Editing a nanobody against a Geoglobus iron-sulfur protein

The target is a 4Fe-4S ferredoxin iron-sulfur binding domain protein from Geoglobus acetivorans: MTSERYLMVFPELCTGCRECEIACSLKHDGVVGYQKSRIRIIRDVFEGMEIPVVCMQCIDAPCMNSCRVEAIYVDERGAKIIDYERCIGCRRCIVVCPLGANFLNPETGKPIKCDLCGGDPVCAEFCSTGAIRYLSPEEINSEELRLASRNYIKALIEREM

The starting nanobody is: QVQLVESGGGLVQAGGSLRLSCAASGYTEGITLVGWFRQAPGKEREGVAAMTVPKGPTLYADSVKGRFTISRDKGKNTVYLQMDSLKPEDTATYYCAAKDPDLLLEEFFQWGQGTQVTVSS

Modelled complex:
Amino acid sequence: MTSERYLMVFPELCTGCRECEIACSLKHDGVVGYQKSRIRIIRDVFEGMEIPVVCMQCIDAPCMNSCRVEAIYVDERGAKIIDYERCIGCRRCIVVCPLGANFLNPETGKPIKCDLCGGDPVCAEFCSTGAIRYLSPEEINSEELRLASRNYIKALIEREM
Amino acid sequence: QVQLVESGGGLVQAGGSLRLSCAASGYTEGITLVGWFRQAPGKEREGVAAMTVPKGPTLYADSVKGRFTISRDKGKNTVYLQMDSLKPEDTATYYCAAKDPDLLLEEFFQWGQGTQVTVSS
Repeated sequence: MTSERYLMVFPELCTGCRECEIACSLKHDGVVGYQKSRIRIIRDVFEGMEIPVVCMQCIDAPCMNSCRVEAIYVDERGAKIIDYERCIGCRRCIVVCPLGANFLNPETGKPIKCDLCGGDPVCAEFCSTGAIRYLSPEEINSEELRLASRNYIKALIEREM
Repeated sequence: QVQLVESGGGLVQAGGSLRLSCAASGYTEGITLVGWFRQAPGKEREGVAAMTVPKGPTLYADSVKGRFTISRDKGKNTVYLQMDSLKPEDTATYYCAAKDPDLLLEEFFQWGQGTQVTVSS
């Protein structure tokens, strides 16, 4: 059976503490750096909210479909992983992401995105309010969860306007 | 503001153990994250261990996982780093760090002065 856990974002619970960014950059790079984090907290000044922006591991992933060197593959959890031995750094995957959740690593000049930390996402672990959760389908089956997902997408679109 | 003072560094032989302490004073009530970092000469300061306050989830660098343990004594406003099975590669200045999201938006951490750890073969 395939792994079925997903990151869910509840922006109304986010306080903007940015501890998820600290944990993510420490986990992947051993240093703290907002520009090295694969999750970014974006402040919506007009709504007074903090919005965690992170890859949602799309089933039909635009980033994977756009990659001309086929450097993005699907792991056993359904996560879309960049193979840095194949990646040429063209950054097309950053441009095509509809959520703006693929980022540039300034030290390597190559894209970075969430890889679910191999099944143990530190951003969810370090989130004290529950704004970021790592859930199975058994935990998602409710109208309330579907509405929360819709609200997150709406919030992401509106921050660009 | 918070002040952080590290202690417990020194010279130790490979395979030995050392416990670092970080005493926090001043405005400690807003701290949500504490950690230990280290810096060897000519290298970038790197994260060694972090934990949330008060819940306590922890994160360790791969190079120290299983050998180092971060903990705290909330009654004494003190954070510890227990370092076991020390290697020469662990030689560095070790810094205590604390985060209060309300105080320093541009900087992630407030830092201590550092304590030297030297591991000889």

The site centres on the target's hydrophobic Ile22, Leu26 and Phe126, in helices, and Val32, in a loop, with Glu19 alongside. The binder meets it with its three CDR loops and some framework. Numbering is sequential along each chain rather than by an antibody scheme.

All structures and effects of edits here are computed, not measured. Each mutant is made from the template, the best binder so far.

Q: In CDR2, Thr58 grazes target Glu125 and Phe126. In CDR3, Lys99 hydrogen-bonds to the target's Cys17 backbone and lies against its Ile22. Could T58L with K99S give a tighter hold?

A: No, the predicted hold is far looser. No reliable binding pose emerges, and neither edit can be blamed separately.

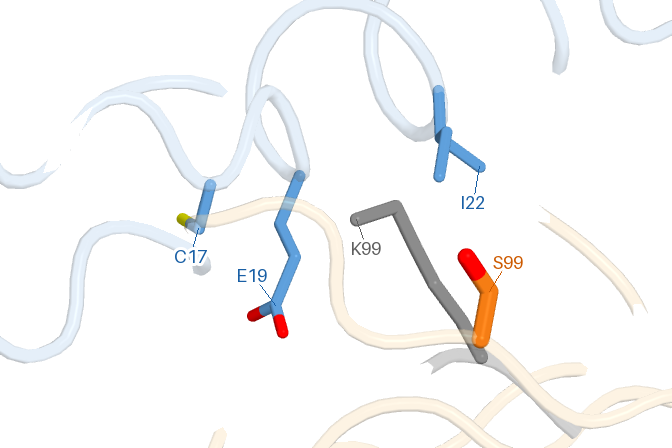
K99S overlaid on the earlier pose, old side chain gray and new orange, with target Cys17, Glu19 and Ile22 blue. In every panel, a dashed line is a polar contact in that particular model; only those that persist from model to model count as bonds in the text.

Q: Thr32 in CDR1 hydrogen-bonds to target Glu19. Does T32Y, with K99N at the lysine contacting target Cys17 and Ile22, do anything to binding?

A: Yes, it greatly weakens predicted binding, and the binder's placement becomes uncertain. Replacing both polar anchors at once may be the cause.

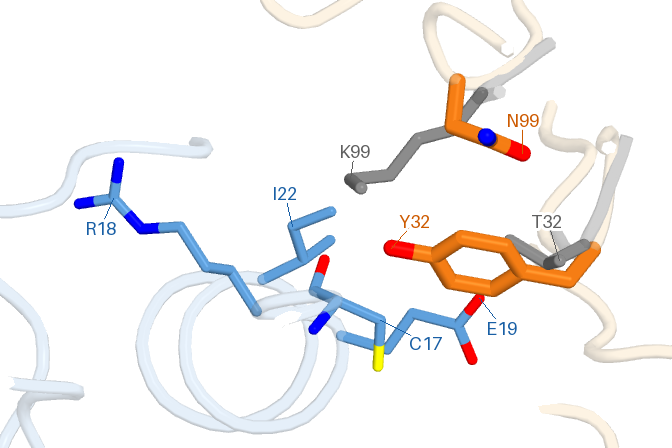
T32Y and K99N overlaid on the earlier pose, near target Cys17, Glu19 and Ile22.

Q: Phe109 in CDR3 rests on target Ile22 and Val32. With F109R, would the complex be more or less stable?

A: Much less stable, by prediction, with no dependable pose. A charged side chain probably pays heavily for giving up water against this hydrophobic patch.

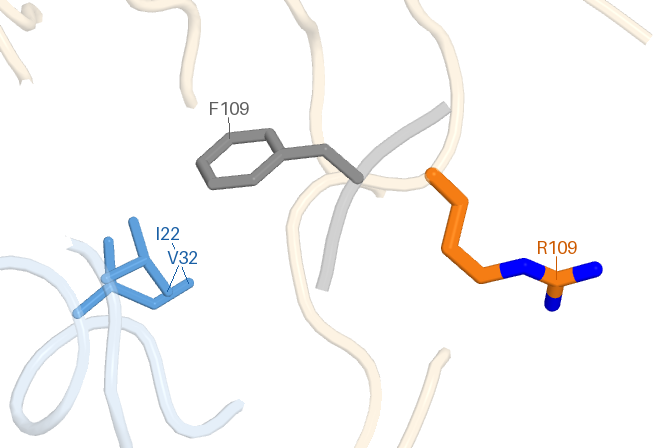
F109R with target Ile22 and Val32.

Q: Thr52 in CDR2 touches target Phe126, while Phe108 in CDR3 covers target Ile22, Val32, Gly33 and Tyr34. Could T52N with F108L tighten the hold?

A: Yes, the modelled hold is tighter, and this mutant becomes the template. Asn52 still touches target Phe126 and hydrogen-bonds to its backbone, Glu19 and Ser128. Binder Lys55 gains bonds to the target backbone at Glu125 and Cys127. Leu108 keeps target Val32 and Tyr34, while binder Leu33 leaves Ile22. An amide both donates and accepts hydrogen bonds, making Asn52 a plausible contributor, but the edits' shares are unknown.

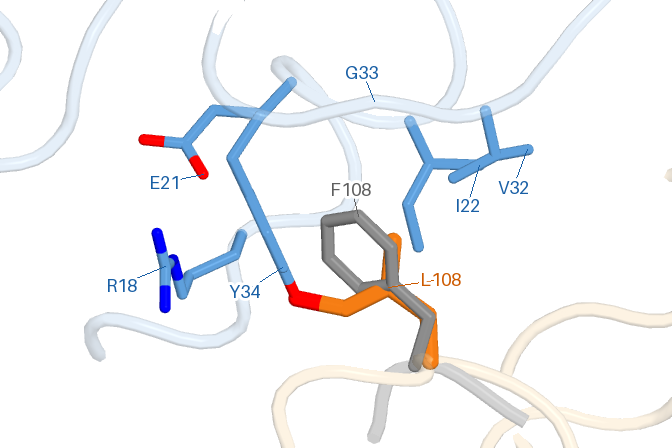
F108L with target Ile22, Val32, Gly33 and Tyr34.

Q: Binder Thr32 and Asn52 both bond to target Glu19, and Asn52 also to Phe126 and Ser128. Does T32Y with N52S affect binding?

A: Yes, computed binding is far weaker. Tyr32 lies against target Cys17 and Glu19 without threonine's hydrogen bond. Ser52 still touches Phe126 but bonds only to Glu19. The added packing apparently cannot replace the lost polar contacts.

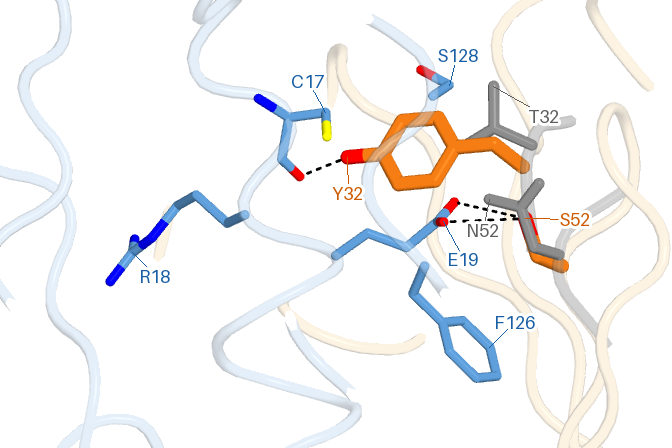
N52S and T32Y with target Cys17, Glu19, Phe126 and Ser128.

Q: Pro54 in CDR2 brushes target Ser128. Would P54K make the complex more or less stable?

A: About equally stable in the prediction, so the template stays. Lys54 finds no lasting partner, and binder Asn52 loses its bond to target Glu19. Position 54 seems peripheral.

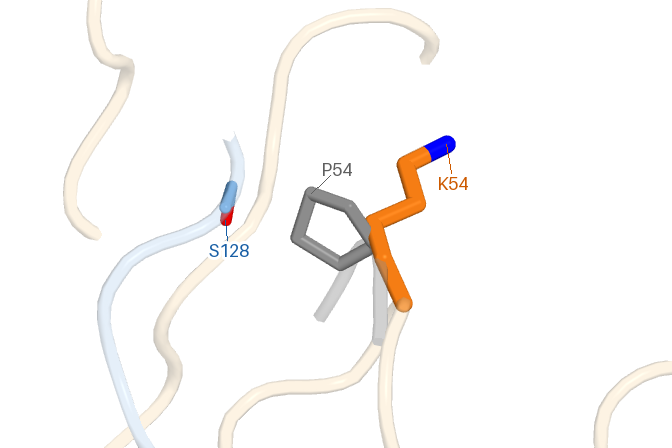
P54K with target Ser128.

Q: Met51 in CDR2 only just reaches target Phe126. Could M51W give a tighter hold?

A: No, a much looser hold is expected. Trp51 makes the same faint contact, so the contacts do not explain the loss. Its bulk might disturb the binder's own loop.

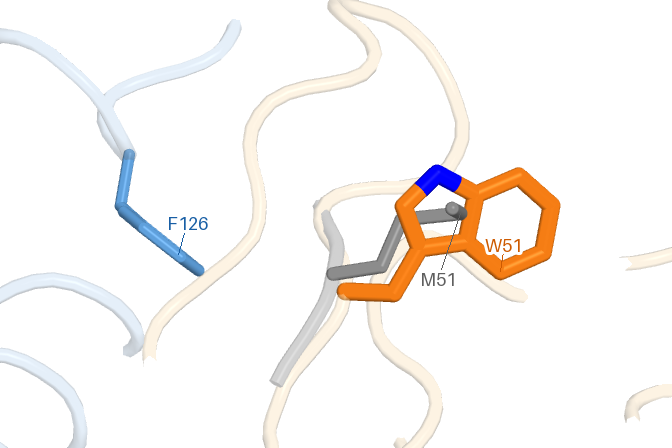
M51W with target Phe126.

Q: Binder Asn52 bonds to target Glu19, Ser128 and the Phe126 backbone. Does N52W change binding at all?

A: Yes, it sharply weakens predicted binding, leaving no trustworthy pose. The large indole probably cannot fit where the amide sits.

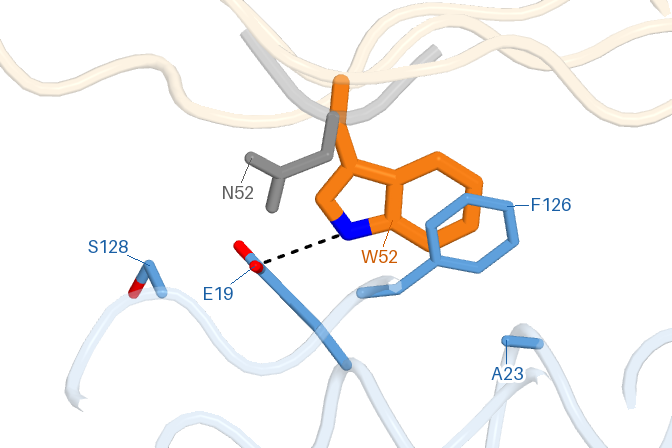
N52W with target Glu19, Ala23, Phe126 and Ser128.

Q: Leu104 in CDR3 has no lasting target contact, unlike the hydrogen-bonded Asn52. With N52S and L104P, would the complex be more or less stable?

A: Modelled stability is about the same, and the template stays. Pro104 also lacks a partner. Ser52 touches target Phe126, but its hydrogen bonds and those of binder Lys55 are gone, while binder Leu33 regains target Ile22. Unless Pro104 compensates, small size may matter more at 52 than those bonds, suggesting that T32Y drives the loss when paired with N52S.

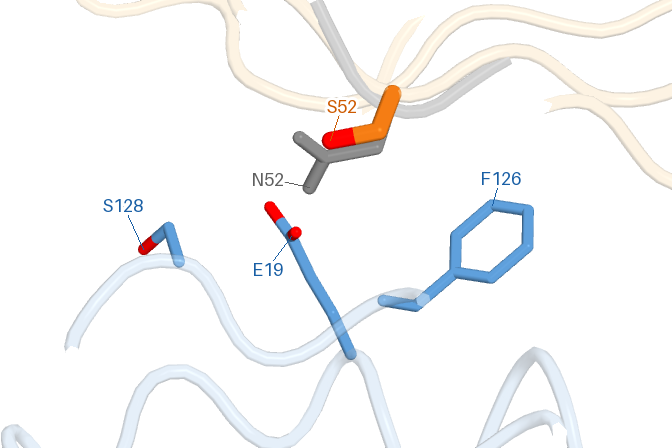
N52S with target Glu19, Phe126 and Ser128.

Q: Leu59 in CDR2 nestles among target Ala23, Leu26, Lys27 and Phe126. Could L59I tighten the hold?

A: No, the predicted hold is looser. Ile59 keeps those neighbours and adds target Val122, so contacts alone do not explain it. Branching nearer the backbone may fit less comfortably.

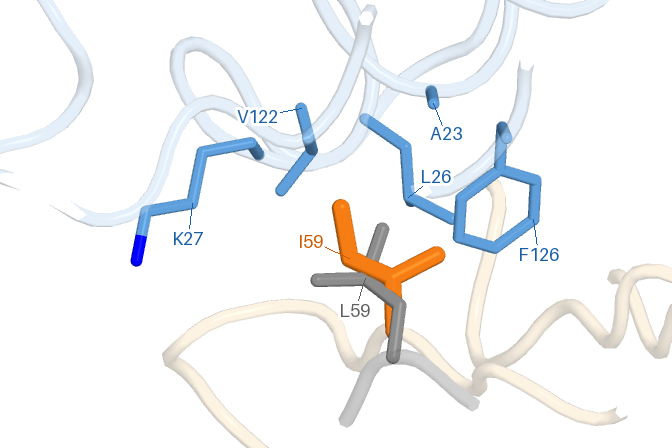
L59I with target Ala23, Leu26, Lys27, Val122 and Phe126.

Q: Binder Pro54 skims target Ser128, and binder Leu59 sits between target Leu26 and Phe126. Does P54I with L59F do anything to binding?

A: Yes, computed binding weakens greatly. Ile54 has no steady partner, and Phe59 retains only target Leu26. Binder Asn52 loses target Glu19 and Phe126, suggesting that CDR2 is displaced.

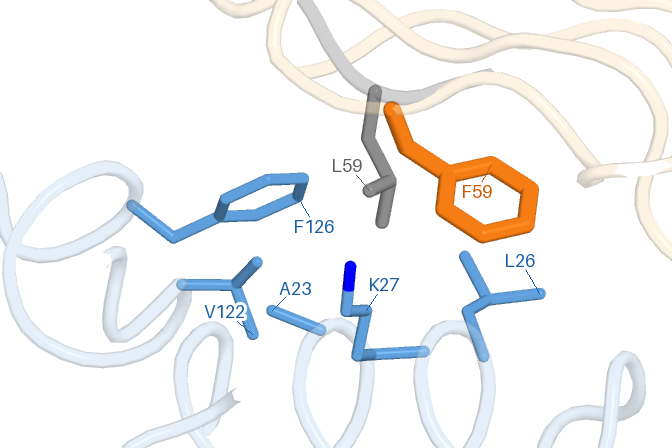
L59F with target Ala23, Leu26, Lys27, Val122 and Phe126.

Q: Binder Thr58 lightly touches target Glu125 and Phe126. If L59F came with T58S instead, would the complex be more or less stable than the template's?

A: Less stable, as modelled. Ser58 has no lasting contact. Phe59 keeps target Leu26, Lys27 and Phe126 but misses Ala23, and binder Asn52 loses its Glu19 bond. Both Phe59 mutants suffer, hinting that the ring fits poorly, though it is never tested alone.

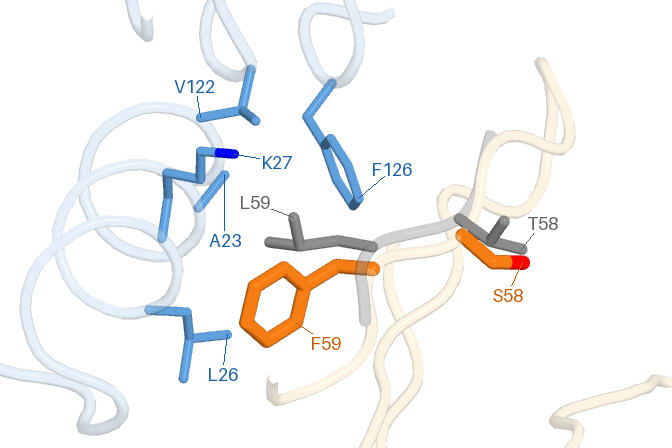
L59F and T58S with target Ala23, Leu26, Lys27 and Phe126.

Q: In the template, Lys99 bonds to the target's Cys17 backbone and lies along its Glu19 and Ile22. Could K99N alone give a tighter hold?

A: No, the expected hold is looser. Asn99 makes no steady contact, probably being too short, and it lacks a positive charge to complement target Glu19.

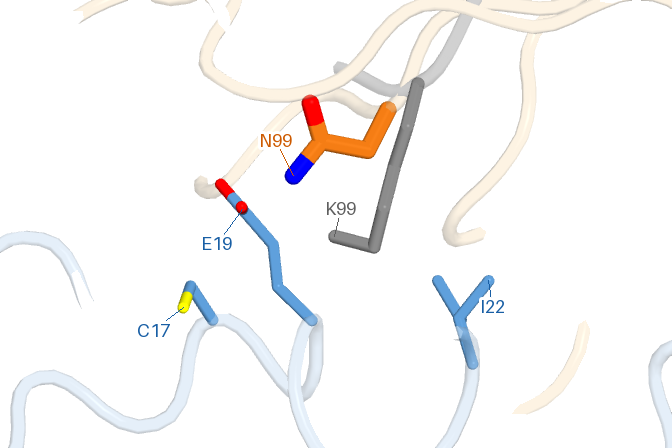
K99N with target Cys17, Glu19 and Ile22.

Q: Leu105 in CDR3 makes glancing contact with target Tyr34. Does L105R affect binding?

A: Yes, it strengthens predicted binding and joins the template. Arg105 forms a salt bridge with target Glu50, despite the like charge of target Arg43 nearby, and binder Glu106 pairs with target Arg18. Binder Leu33 regains target Ile22. These gains seem to outweigh the loss of Lys99's bond to target Cys17.

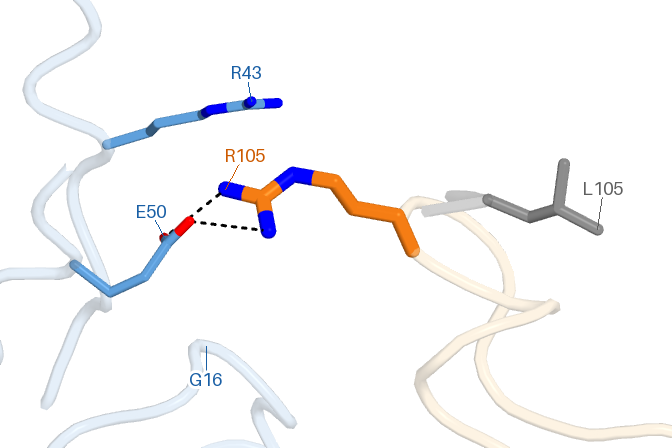
L105R with target Gly16, Arg43 and Glu50, the old binder overlaid on the new pose.

Q: Binder Asn52 still bonds to target Glu19, Phe126 and Ser128. With N52Y, would the complex be more or less stable?

A: Far less stable, by prediction, and no convincing pose emerges. As with tryptophan, the likely problem is an aromatic ring in a cramped spot.

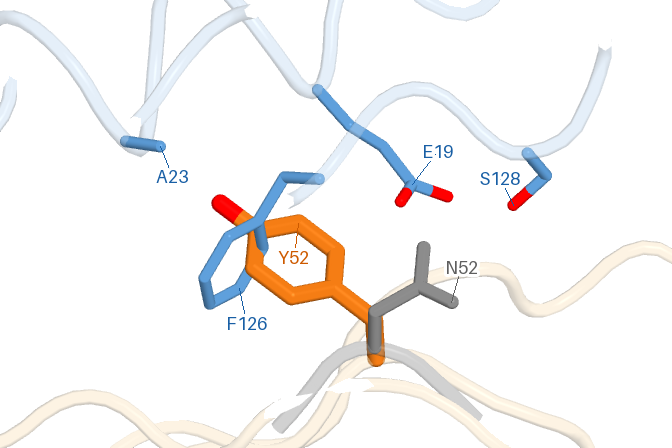
N52Y overlaid on the earlier pose, near target Glu19, Ala23, Phe126 and Ser128.

Q: Pro57 in CDR2 leans on target Glu125. Could P57A tighten the hold?

A: Yes, the computed hold is tighter, and this becomes the template. Ala57 touches both target Glu125 and Phe126, and binder Ala50 now reaches Phe126 too. Removing proline's rigid ring may let the loop settle around that side chain.

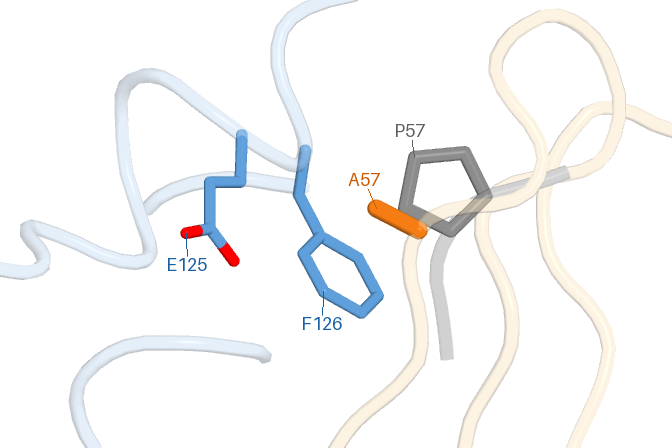
P57A with target Glu125 and Phe126.

Q: Binder Lys99 now only rests against target Ile22. Does K99N do anything to binding in this template?

A: Yes, it again weakens modelled binding. Asn99 just grazes target Glu19, while binder Pro101 and Leu108 lose target Cys17 and Val32, respectively. Lysine may help seat CDR3 even without its hydrogen bond.

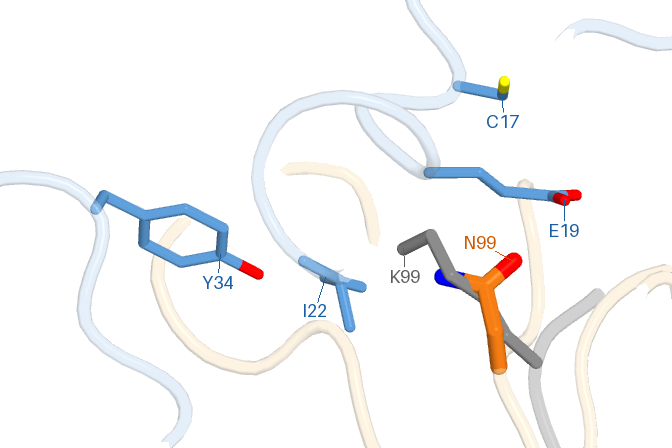
K99N with target Cys17, Glu19, Ile22 and Tyr34.

Q: Leu33 in CDR1 contacts target Glu19, Ile22 and Phe126. Would L33M make the complex more or less stable?

A: About equally stable, as predicted, so the template stays. Met33 keeps the same partners, and binder Lys99 regains target Glu19. A similarly sized hydrophobic side chain apparently serves as well.

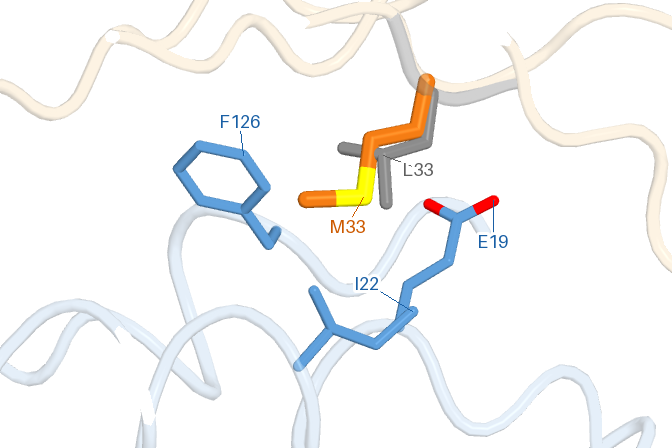
L33M with target Glu19, Ile22 and Phe126.

The best design carries T52N, P57A, L105R and F108L, and is predicted to bind far better than the start, with a confidently modelled interface: QVQLVESGGGLVQAGGSLRLSCAASGYTEGITLVGWFRQAPGKEREGVAAMNVPKGATLYADSVKGRFTISRDKGKNTVYLQMDSLKPEDTATYYCAAKDPDLLREELFQWGQGTQVTVSS

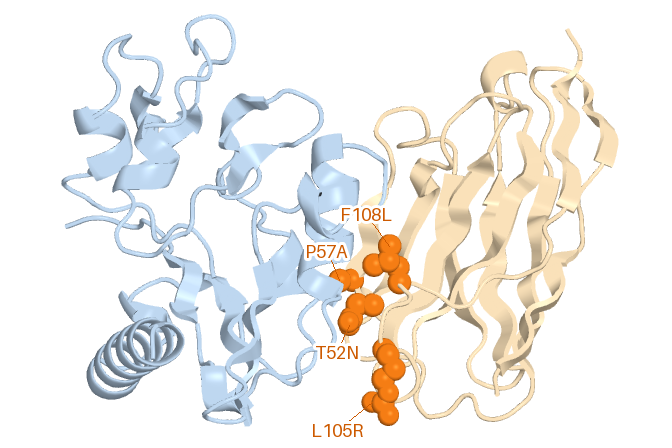
The final complex, target pale blue and binder pale orange, with side chains changed from the start as orange spheres.

The predictions favor hydrophobic side chains over the target's Ile22, Leu26, Val32 and Phe126: in the binder, leucine or methionine at 33, leucine at 59 and phenylalanine at 109, with Leu108 alongside. Around target Phe126 they favor compact CDR2 residues, with alanine at 57 and a small polar residue such as asparagine at 52. Nearby they favor the binder's long, positive Lys99, its Arg105 facing target Glu50, and probably its Thr32 bonding to target Glu19. Framework Phe37, Glu44 and Gly47 also make contacts but are untested.

The binder edits they disfavor are large aromatics at 52, tryptophan at 51, arginine at 109, a shorter side chain at 99 and isoleucine at 59. Phenylalanine at 59 and tyrosine at 32 also look worth avoiding, though that evidence comes only from paired edits.